Target, a PilT domain-containing protein from Pseudanabaena sp. ABRG5-3 (possibly a single domain of it): MNRHFVLDNNILVSALLVKNSAPFWVIKKVEEMGVILYSEATLLELNQVLNRKKFIKYFTVEEKQEFIVKLIESAEFN

Starting design, a 90-residue minibinder: MKKHSEREKRRMIQVVRLYLRLYKQDKPQLGKIFVKALERLVERFARRHKSERAAKIKELARLFYESVKGGDTASADEIAEKLMKELEAL

The site was mostly helical. It included target E40, L43, L44 and N47, a stretch from Q65 to S74, and the loop residues A75, E76 and F77. Its nonpolar side chains, such as L43, I68, V69 and I72, lay among the glutamates E40, E66 and E73.

The starting binder met this surface with two helices. The first ran from R11 and Q14, at the target's terminal loop, to L18, R21 and L22 around target E40. The second laid L30, I33, F34, K36 and A37 against the target's helices, with R40, L41 and R44 gathered around target E73.

All structures and binding changes here were computed, not measured. Each variant was built on the best design so far, called the reference, and compared with it.

R21D had an unfavorable predicted effect on binding. Binder R21, in the first helix, had packed against target E40 and formed a salt bridge with it, whereas the variant could not be placed on the target with confidence. Aspartate shortens the side chain and reverses its charge, so the starting design may have depended on that pairing.

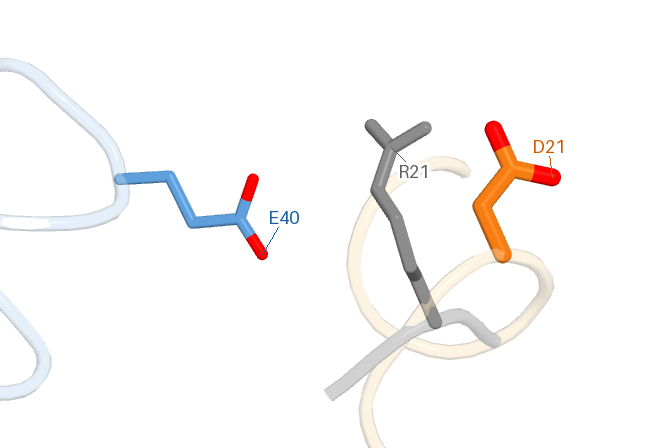
R21D near target E40, with the old side chain in gray, the new one in orange and target residues in blue. Throughout, dashed lines are the polar contacts of just the one model drawn; some don't hold up in repeat predictions, and the text doesn't count them.

R44K was modelled as about equivalent to the reference. Binder R44, in the second helix, had formed a salt bridge with target E73, while the lysine kept its charge but found no lasting partner. The bridge appeared dispensable, perhaps because binder R40 also paired with E73.

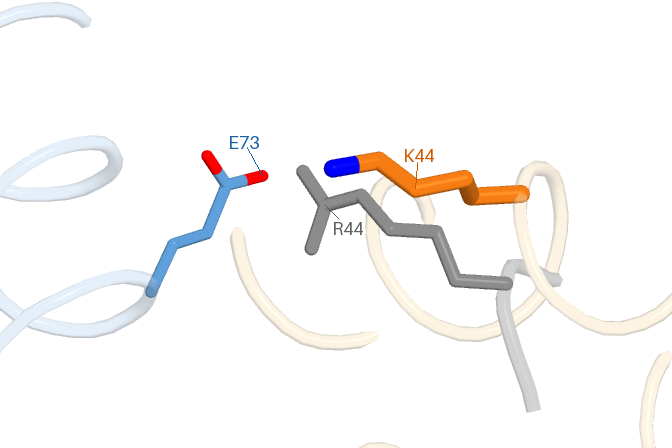
R44K shown with target E73.

R11I gave a binder predicted to be looser than the reference. Binder R11, early in the first helix, had hydrogen-bonded to the backbone of target E73 and A75. Isoleucine has no side-chain donor to offer backbone carbonyls, which may explain why no reliable binding arrangement emerged.

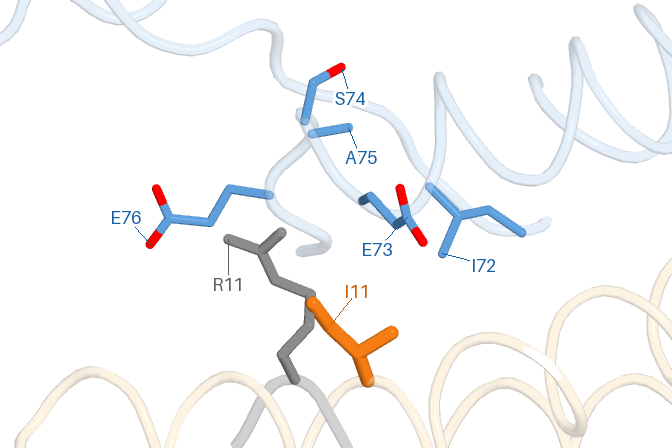
R11I beside target residues I72 through E76.

L22A was expected to bind on par with the reference. The binder's leucine had rested against target E40 and L44, and alanine kept no consistent contact with the target. That packing, toward the end of the first helix, seemed to contribute little.

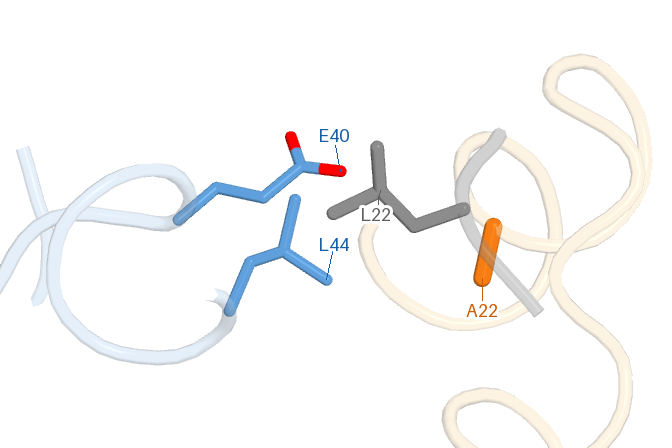
L22A with target E40 and L44.

With L18E, predicted binding went down. Binder L18 had packed against target E40 from the first helix, and the variant's position on the target was uncertain. A negative charge beside E40 and the nonpolar L43 was plausibly a poor substitute for a snug hydrocarbon side chain.

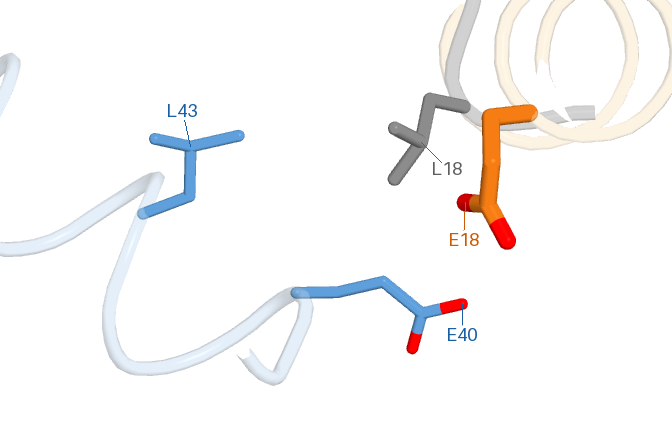
L18E with target E40 and L43.

The computed effect of R21V/L22F was unfavorable. Valine could not reproduce the salt bridge from binder R21 to target E40, and phenylalanine added bulk where binder L22 had met target E40 and L44. No dependable complex was obtained. The decline resembled that of R21D, but neither replacement was tested alone, so either could have been responsible.

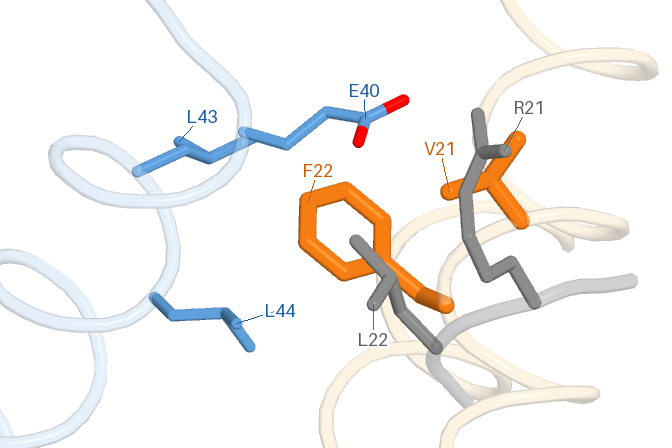
R21V/L22F with target E40, L43 and L44.

R40L came out weaker than the reference in the prediction. From the second helix, binder R40 had formed salt bridges with target E66 and E73 while packing against V69 and E73. Leucine can supply nonpolar packing but has neither the reach nor the charge to link those glutamates, a likely reason that the variant lacked a trustworthy placement.

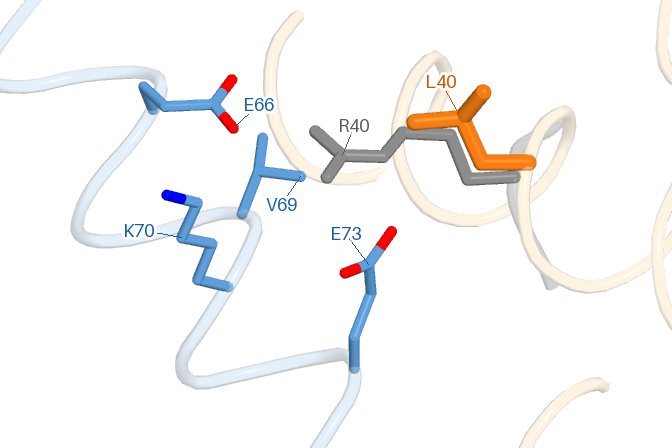
R40L laid onto the earlier design's pose, with target E66, V69, K70 and E73.

V15E/L18S was likely a looser binder, according to the model. Binder V15 had only grazed target I72, and L18 had packed against target E40. Together the replacements made this face of the first helix much more polar, and the complex was no longer confidently predicted. Lost nonpolar surface would fit both this result and L18E, although the new charge at position 15 could also have mattered.

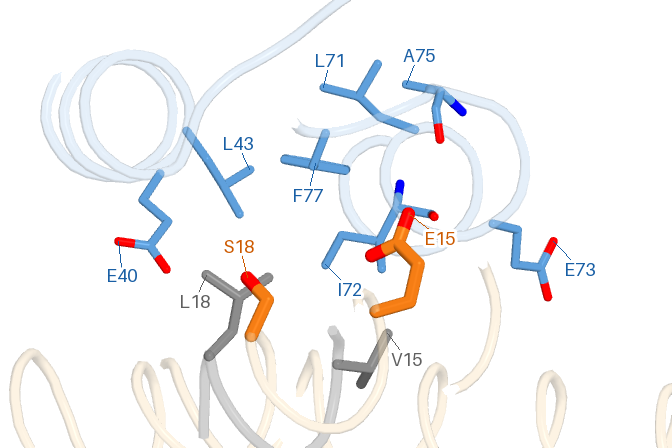
V15E/L18S laid onto the earlier design's pose, with target residues including E40, L43, I72 and F77.

R11L was expected to show weaker binding than the reference. Like isoleucine, leucine could not replace the hydrogen bonds from binder R11 to the backbone of target E73 and A75, and the binding arrangement was again uncertain. The similar result with differently branched side chains pointed to arginine's polar tip or its reach as the missing feature.

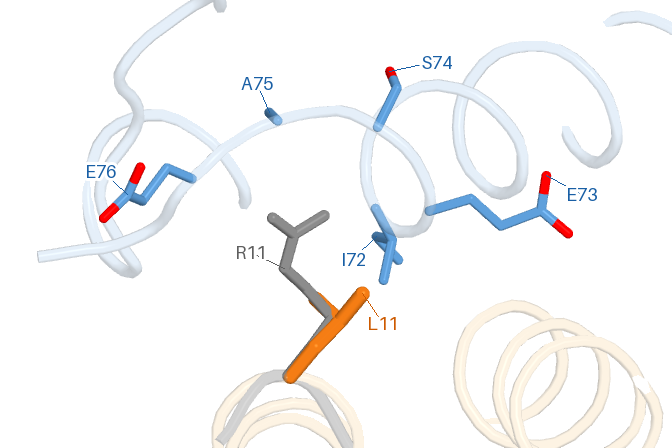
R11L laid onto the earlier design's pose, with target residues I72 through E76.

With R44N, predicted binding stayed about where it was. The short, neutral asparagine gave up the salt bridge to target E73 without forming a stable contact of its own, and binder R40 also stopped packing against target V69. Taken with R44K, this suggested that position 44 needed neither the bridge nor a positive charge.

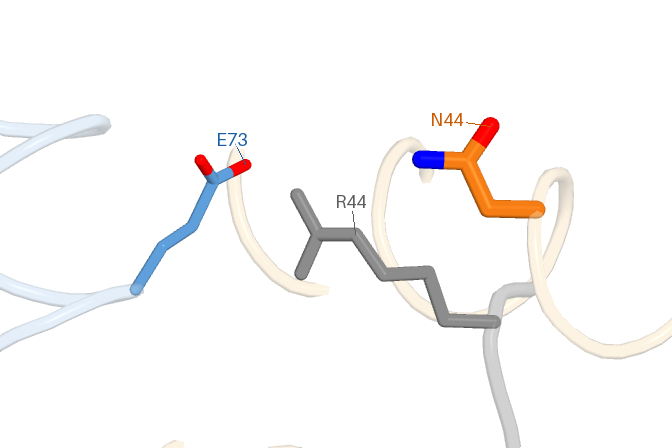
R44N shown with target E73.

F34A had a strongly favorable predicted effect and became the reference. Binder F34, in the second helix, had packed against target L43 and I72, whereas alanine only brushed I72. Elsewhere, binder V15 and L18 gained packing against I72, and binder R10 formed a salt bridge with target E76. In exchange, binder Q14 lost its packing on target F77, L22 its packing on target L44, and R40 its salt bridge with target E73.

The ring may have been holding the first helix away from I72, so that removing it let the binder settle into a better fit. A large hydrophobic residue in contact with the target was not necessarily an asset.

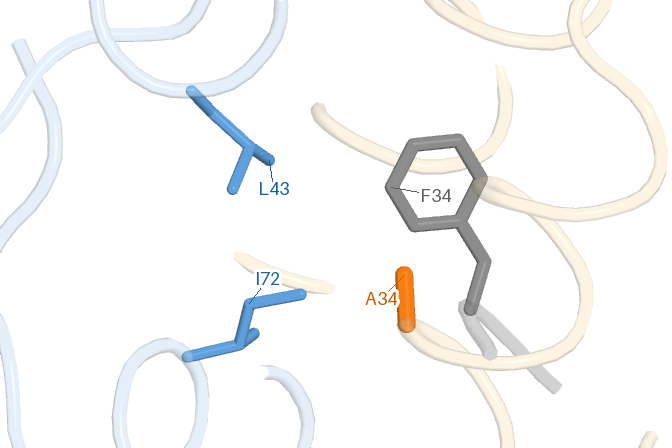
F34A with target L43 and I72.

Q25K was computed to be roughly equivalent to the new reference. Binder Q25, late in the first helix, had hydrogen-bonded to target E40, and lysine instead packed against E40 and formed a salt bridge with it. The charges were complementary, but the pairing apparently offered no advantage over the neutral hydrogen bond.

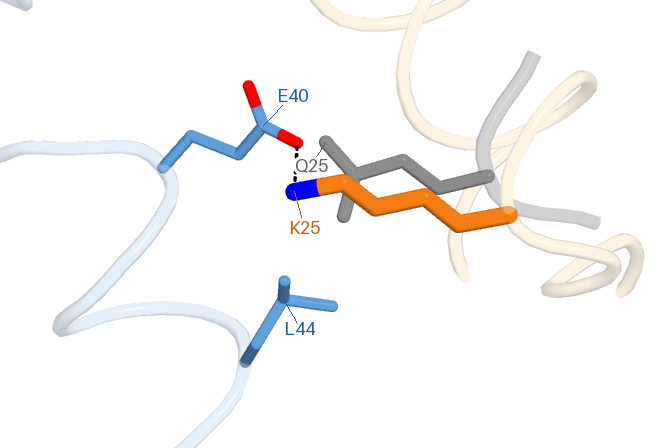
Q25K with target E40 and L44.

K36M/A37V gave a binder predicted to be looser than the reference. In the second helix, binder position 36 exchanged packing on target V69 for packing on Q65, while V37 touched the same target residues as A37 had, namely V69, I72 and E73. Binder V15 lost its packing on I72, and R40 and L41 lost theirs on E73. The larger, branched valine might have wedged the surfaces apart, but its effect could not be separated from that of the methionine.

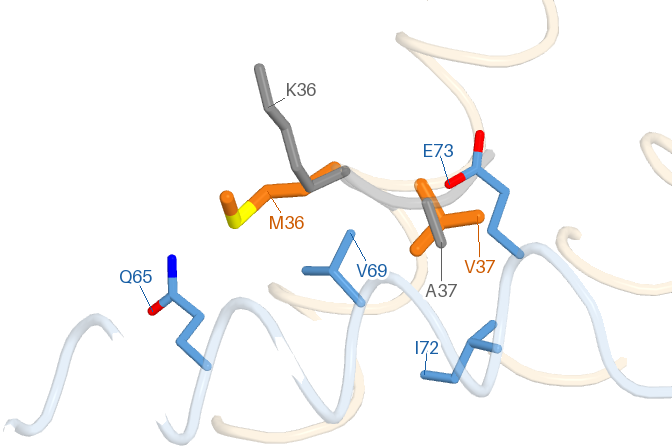
K36M/A37V with target Q65, V69, I72 and E73.

L41R was expected to bind about as well as the reference. Binder L41 had packed against target E73 from the second helix. Arginine hydrogen-bonded to that residue's backbone instead, and binder L22 regained contact with target L44. The position seemed to accept either kind of interaction, and leucine was retained.

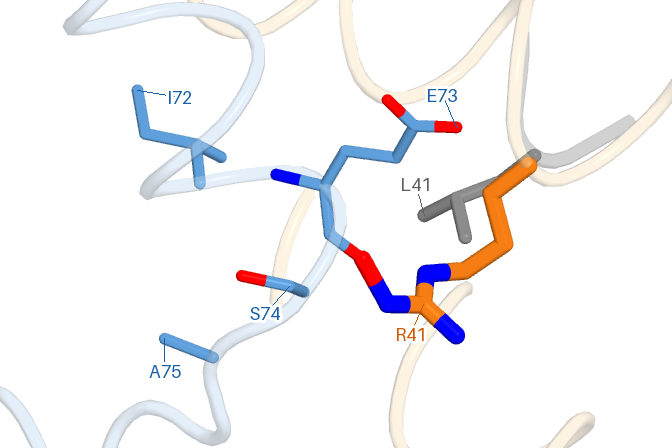
L41R beside target residues I72 through A75.

With R21D/Q25D, predicted binding went up, and the pair was carried into the reference. Binder R21 gave up its packing and salt bridge with target E40, and binder Q25 gave up its hydrogen bond to the same residue. Both aspartates lay close to the like-charged E40, while binder L22 gained packing against it.

These contacts did not explain the gain, since nearby negative charges should repel. R21D alone had been unfavorable in the starting design, but here it came with both F34A and Q25D, and either could have altered its effect. The bridge from R21 was therefore not a fixed requirement, though neither aspartate could be credited individually.

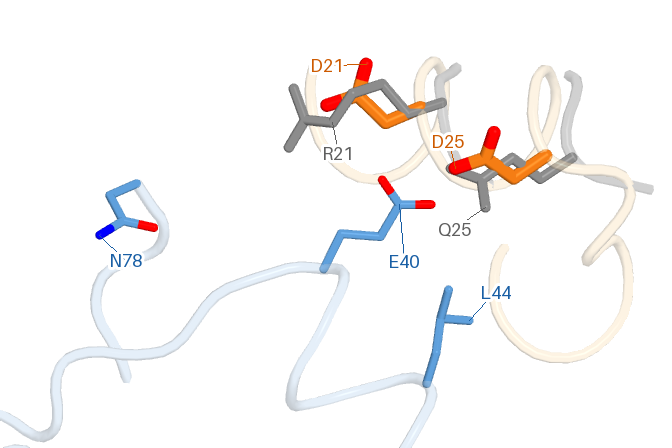
R21D/Q25D with target E40, L44 and N78.

L18F had a strongly unfavorable computed effect. By this stage binder L18 was nestled among target E40, L43, I72 and F77, and with phenylalanine no convincing complex was found. The rigid ring was probably too large for that space. Alongside the glutamate and serine variants, this suggested that position 18 needed both nonpolar character and about the size of leucine.

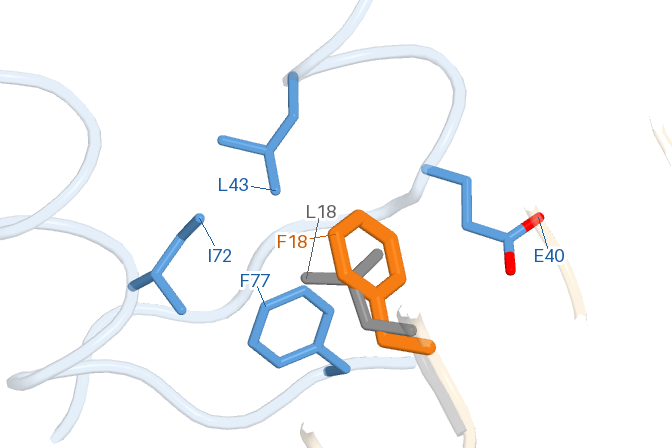
L18F with target E40, L43, I72 and F77.

I33L was modelled as stronger than the reference and was kept. In the second helix, leucine packed against target Q65, I68 and V69, just as binder I33 had, and binder R40 recovered its salt bridge with target E73. Leucine branches farther from the backbone and generally suits helices better than isoleucine, so it may have seated this helix more comfortably on the same patch.

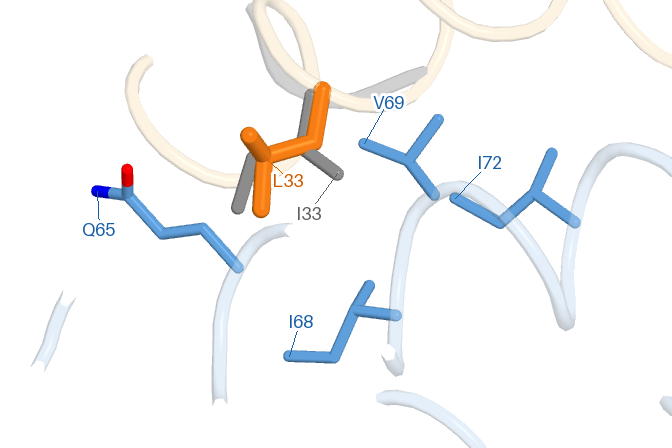
I33L with target Q65, I68, V69 and I72.

The best design overall was R21D/Q25D/I33L/F34A. It had a confidently modelled interface and was predicted to bind far better than the starting design.

Its sequence: MKKHSEREKRRMIQVVRLYLDLYKDDKPQLGKLAVKALERLVERFARRHKSERAAKIKELARLFYESVKGGDTASADEIAEKLMKELEAL

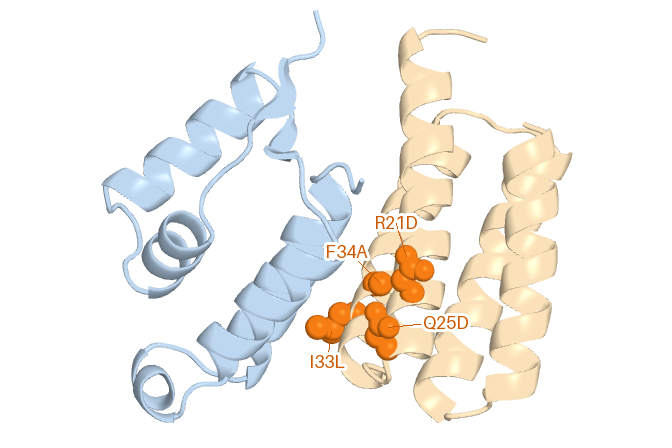
The whole final complex, with the target in pale blue, the binder in pale orange and side chains that differ from the start as orange spheres.

Against this target, the predictions favored closely fitted nonpolar side chains around L43, I68, V69, I72 and F77. On the binder, that meant leucine at 18 and 33 and a small alanine at 34, with V15 and A37 lying against target I72. Aromatic bulk at 18 or 34 was disfavored, as were glutamate at 18 and the combinations V15E/L18S and K36M/A37V.

Around that core, the predictions favored arginine over aliphatic side chains at binder positions 11 and 40. In the final model, R11 hydrogen-bonded to the backbone of target S74, and R40 bridged target E66 and E73. Binder R10 and Q14 also engaged target E76 and F77, respectively, but were never varied. Positions 22, 41 and 44 tolerated the single replacements tried.

Near target E40, charge matching was a poor guide. Lysine at binder position 25 brought no predicted gain, and aspartates at 21 and 25 were favored only as a pair, with A34 already in place. The clearest preference was for a good fit around target I72, with R11 and R40 preserved.